# Side-chain substitutions in a minibinder against a CdiI immunity domain protein

The target was a CdiI immunity protein domain-containing protein from Actinomycetes, or possibly one domain of it: MTGVPGPVARDGGELDGFRIGYLPSDVGDLVSDFASEWEGVTFATRVWERQVEDGHRVDLRVHVLRGDRLGTLAELRDFLAEYHERDPADWALSDFQHVEGPGLIGAVEAFWLFATGVAVNVLTGPEA

The starting design was a 78-residue minibinder: GYYEYQLELLDSPYDEFAVVEVDWEPGDGGYDDYDVRINIFRREGDEDRLVRTVVFNVRIPEEELEDKIRRLIRYLLQ

The site lay along a β-sheet of the target. Binder T53 and V55, in strand 4, formed backbone hydrogen bonds with target E37 and A35, while binder helix 1 crossed the sheet, meeting target S32, F34, E49 and their neighbours.

All structures, and all gains or losses in binding, were computed rather than measured. Each candidate carried one binder substitution and was compared with the reference, the best design up to that point.

## L76F

Binder L76, in helix 1, rested against target F34. With phenylalanine swapped in, the design ended up a weaker predicted binder. It could not be placed reliably on the target, perhaps because the ring needed more room than was available.

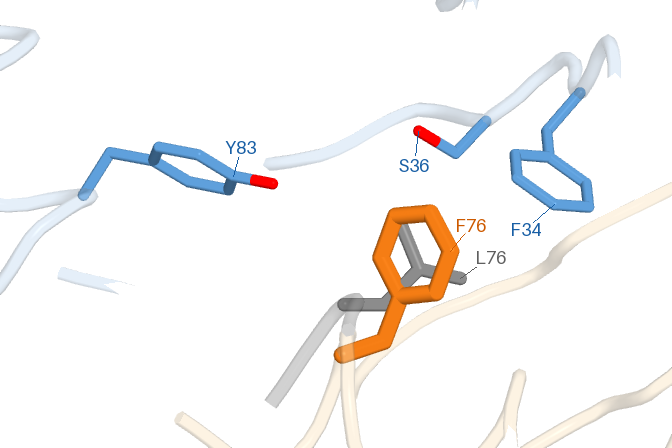
L76F beside target F34, S36 and Y83, with the old side chain gray, the new one orange and target residues blue. Dashes in these pictures mark polar contacts in a single prediction; the text goes by what most predictions agree on, which may be fewer bonds.

## R71T

Binder R71, in helix 1, formed a salt bridge with target E49 and lay against target H56. The threonine candidate was predicted to underperform the reference. Its binding mode was uncertain, and a short, neutral side chain presumably could not replace the charge pair.

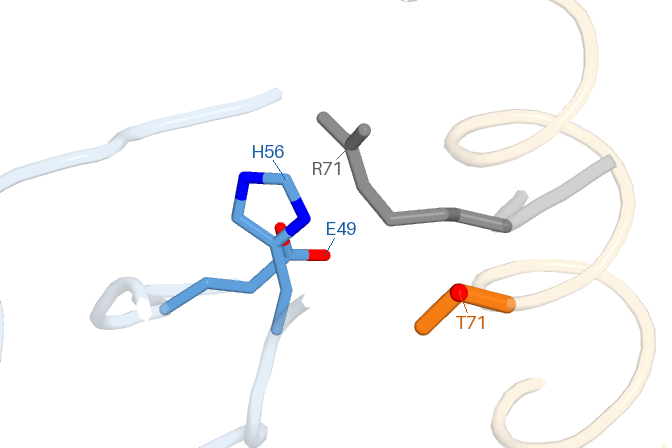
R71T with target E49 and H56.

## L76A

Alanine replaced the leucine at 76 that touched target F34. This variant was predicted to bind better and became the reference. The A76 backbone hydrogen-bonded to target Y83 and binder Y75 reached target F34, although binder V54 lost target S36. Removing bulk may have let the helix settle closer.

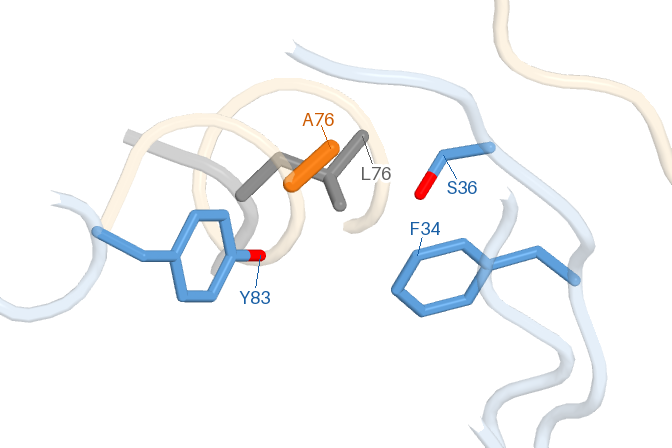
L76A with target F34, S36 and Y83.

## F56A

Binder F56, in strand 4, lay against target F34. After F56A, the design was expected to bind more loosely. Alanine still touched F34, but probably buried less of its ring, and binder A76 lost its hydrogen bond to target Y83.

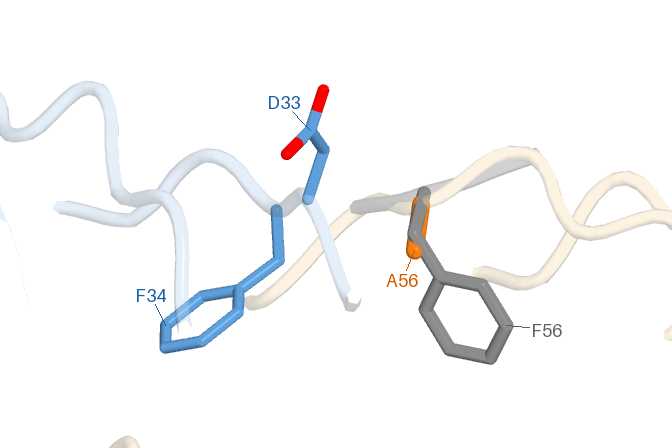
F56A with target D33 and F34.

## Y75R

Binder Y75, in helix 1, contacted target F34, V47, E49 and V58, hydrogen-bonding to E49 and, through its backbone, to target R61. With arginine there, predicted binding worsened greatly. No dependable complex emerged, suggesting that a charge complementary to E49 could not stand in for the ring.

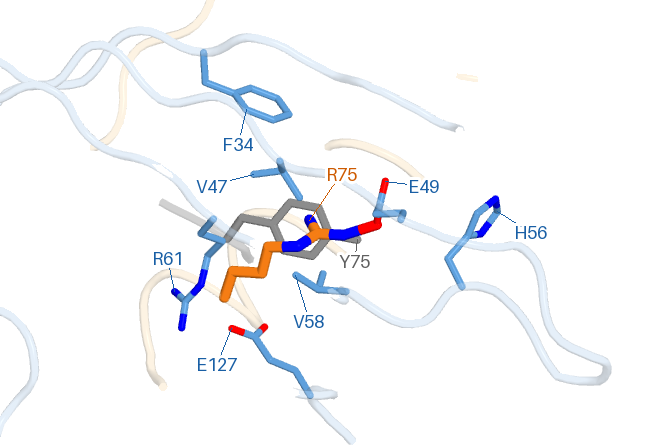
Y75R amid target F34, V47, E49, V58 and R61.

## Y75V

Exchanging the same tyrosine for valine gave a weaker binder in the model. Valine retained only the contact with target F34, although binder R71 gained a hydrogen bond to target H56. A small hydrophobic group apparently covered too little of the sheet.

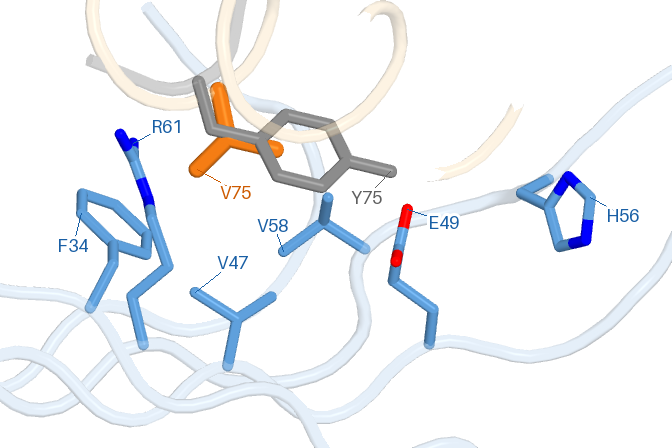
Y75V amid target F34, V47, E49, H56 and V58.

## R71L

Leucine replaced the arginine that engaged target E49 and H56. The candidate was computed to fall far below the reference, and its placement was unresolved. As with threonine, loss of the salt bridge was the likely cause.

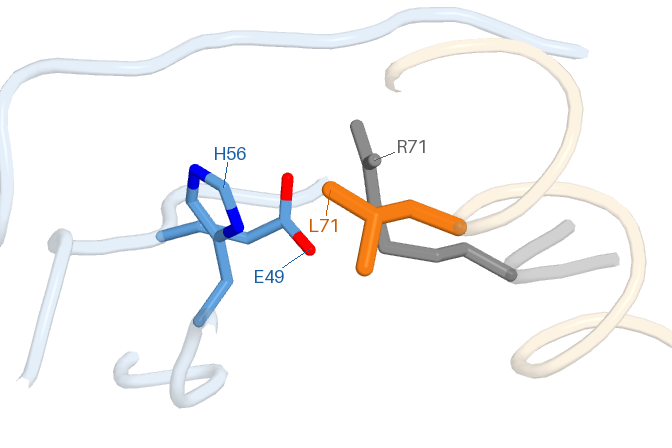
R71L with target E49 and H56.

## K68G

Binder K68, in helix 1, hydrogen-bonded to target S32. The glycine variant was predicted to bind far worse. It had no trustworthy bound structure; glycine offers no side-chain donor and may also have destabilised the helix.

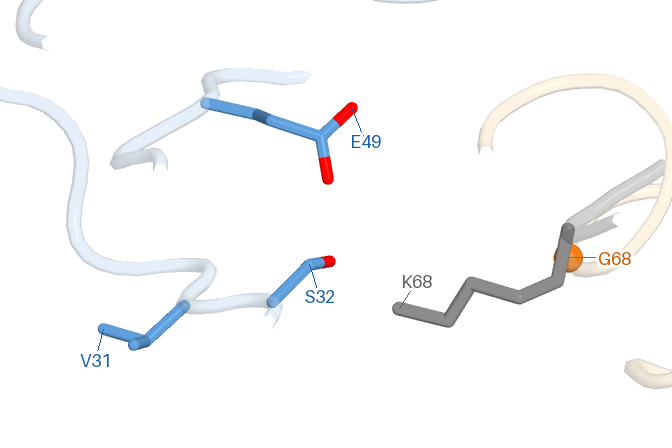
K68G laid onto the earlier design's pose, with target V31, S32 and E49.

## L72I

Binder L72, in helix 1, touched target F34. After L72I, tighter binding was predicted, and the substitution was carried forward with L76A. Isoleucine kept that contact, while binder R52 gained contact with target S36 and a hydrogen bond to target Y83. The different branching may have subtly reseated the binder.

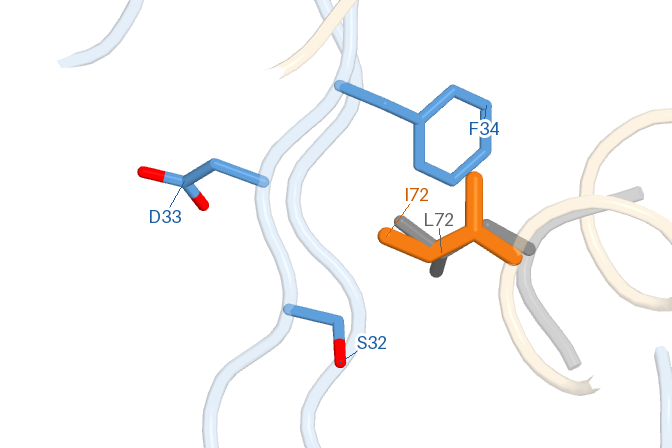
L72I with target S32, D33 and F34.

## K68F

In this reference, binder K68 hydrogen-bonded to target S32 and the backbone of target V31. With phenylalanine, modelled binding worsened. The ring leaned on S32 but made neither bond, and binder R52 lost its newly gained contacts. Together with K68G, this suggested a need for a polar tip.

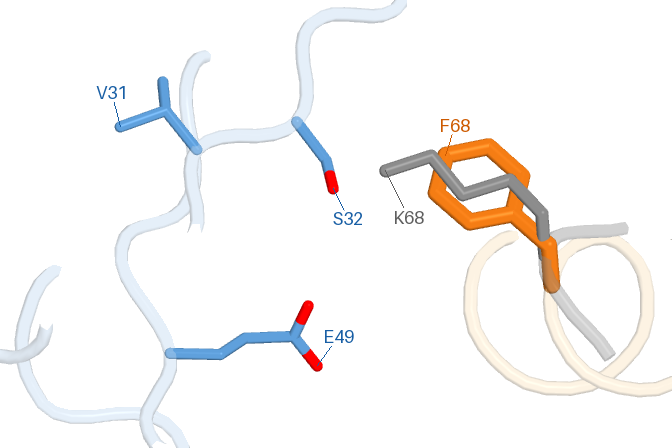
K68F with target V31, S32 and E49.

## I72W

Tryptophan took the place of the isoleucine against target F34, leaving a much weaker predicted binder. No convincing pose was found, plausibly because the indole was too large to fit between helix and sheet.

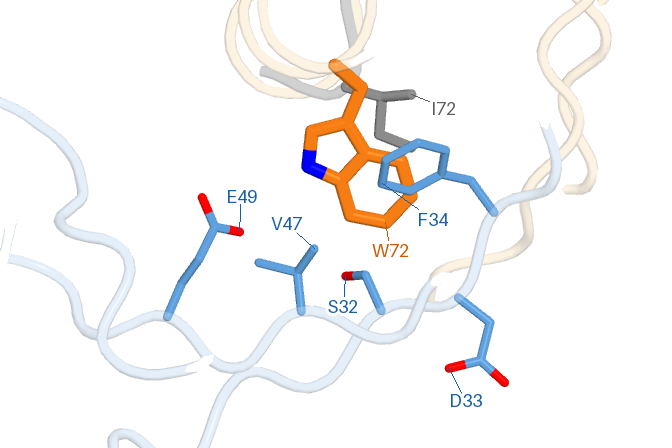
I72W with target F34, V47 and E49.

## Y14I

Binder Y14, in a loop, only grazed target E85. The isoleucine candidate was predicted to perform like the reference and was not retained. It made no persistent target contact, consistent with a peripheral position.

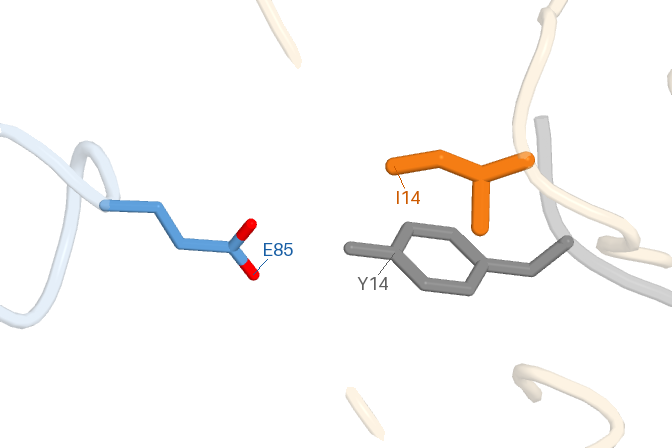
Y14I with target E85.

## F56N

Asparagine replaced the strand 4 phenylalanine adjoining target F34. The variant was computed to bind far worse. The contact persisted, so the likely fault was chemical: an amide is costly to desolvate against a nonpolar ring.

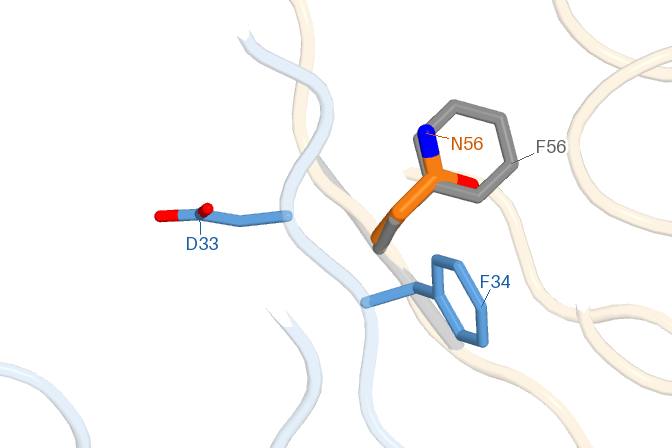
F56N with target D33 and F34.

## I72A

After binder I72, which met target F34, was cut back to alanine, much looser binding was expected. The complex could not be modelled with confidence. Since tryptophan had also fared badly, the position appeared to require intermediate bulk.

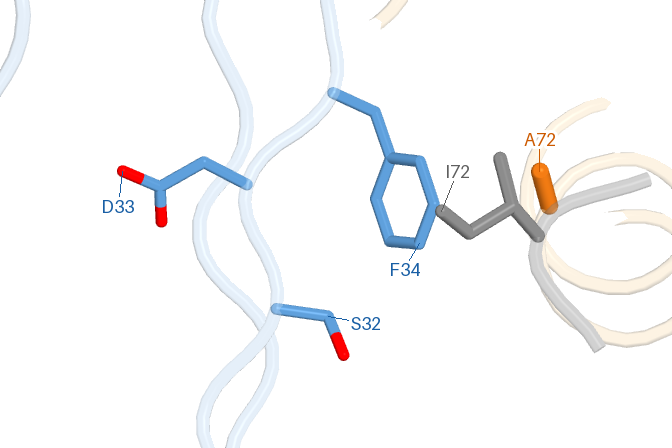
I72A with target S32, D33 and F34.

## A76F

Binder A76 sat against target F34. With phenylalanine there, predicted binding deteriorated sharply. The ring touched target F34 and S36, and binder R74 gained a salt bridge with target E49. These added contacts did not explain the loss, though crowding would fit the earlier results at 76.

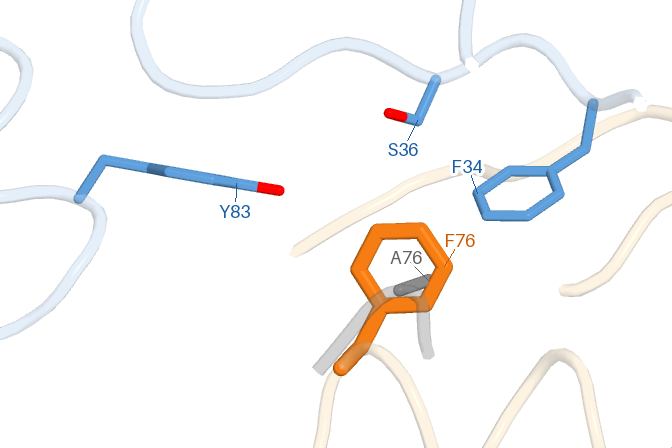
A76F with target F34, S36 and Y83.

## R74K

Binder R74, in helix 1, formed a salt bridge with target E127. Swapping in lysine left predicted binding about level, and the reference stood. Lysine only brushed E127, and binder R52 lost its links to target S36 and Y83, suggesting that these interactions contributed little.

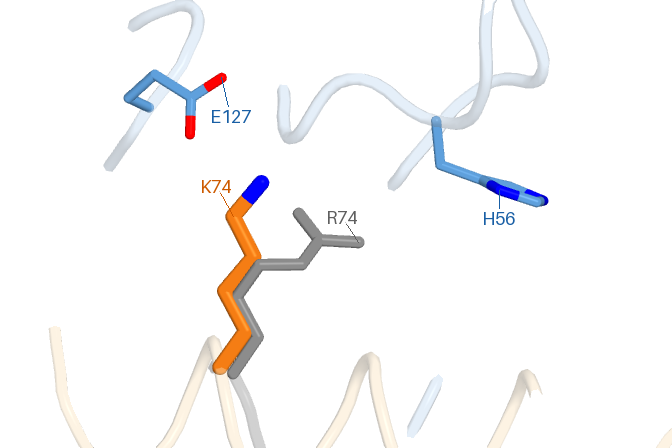
R74K with target H56 and E127.

## R52M

Binder R52, in strand 4, contacted target S36 and W38 and hydrogen-bonded to target Y83. The methionine candidate was predicted to outperform the reference by a wide margin and replaced it. Only the W38 contact remained, so new contacts did not account for the gain. Methionine may have covered the indole without the cost of partly burying a charge.

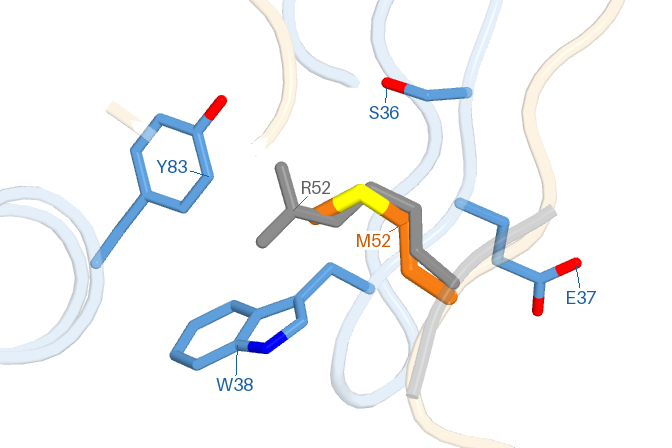
R52M with target S36, W38 and Y83.

## A76L

Binder A76 touched target F34, and its backbone hydrogen-bonded to target Y83. The variant restoring leucine was predicted to bind far worse. Leucine kept the F34 contact and binder V54 regained target S36, but the Y83 bond was lost, as was that between binder Y75 and target R61. The larger side chain probably held the helix end away from the target.

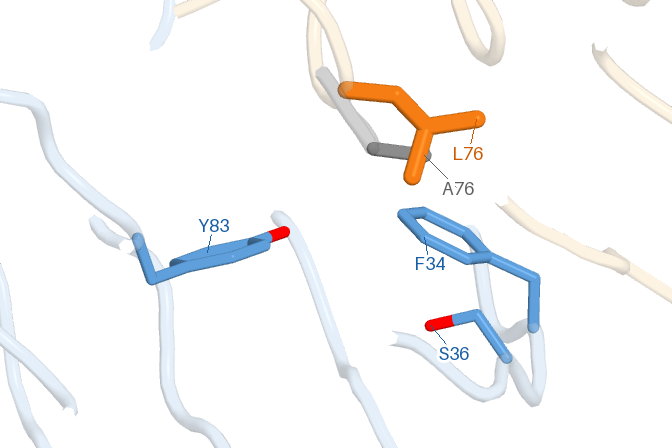
A76L with target F34, S36 and Y83.

## R52M/L72I/L76A

The best design overall combined R52M/L72I/L76A: GYYEYQLELLDSPYDEFAVVEVDWEPGDGGYDDYDVRINIFRREGDEDRLVMTVVFNVRIPEEELEDKIRRIIRYALQ

It was predicted to bind far better than the starting design, through a confidently modelled interface that preserved the strand pairing. At the margins, binder R49 formed a salt bridge with target E39, binder Y14 hydrogen-bonded to target E85, and binder Q78 to target R61 and H84.

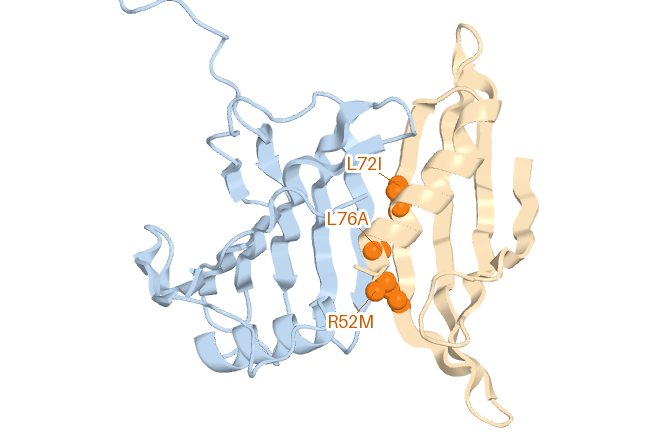
The final complex, with the target pale blue, the binder pale orange and the side chains of R52M/L72I/L76A as orange spheres.

## What the target asks of a binder

The predictions favored a binder that paired a strand with target A35 and E37 and surrounded target F34 with nonpolar side chains of well-matched size. On the binder, this meant an aromatic ring at 56, a medium aliphatic residue at 72, with isoleucine ahead of leucine, and a small residue at 76. Tyrosine at 75 extended the packing across the sheet while hydrogen-bonding to target E49, and methionine at 52 suited target W38 much better than arginine did.

Around this core, the predictions favored long, basic side chains: lysine at 68 for target S32, and arginine at 71 for target E49 and H56. Binder positions 14 and 74 each tolerated the one change tried. The changes to avoid were added bulk at 76, a very large or very small residue at 72, loss of the ring at 56 or 75, and neutral replacements at 68 or 71.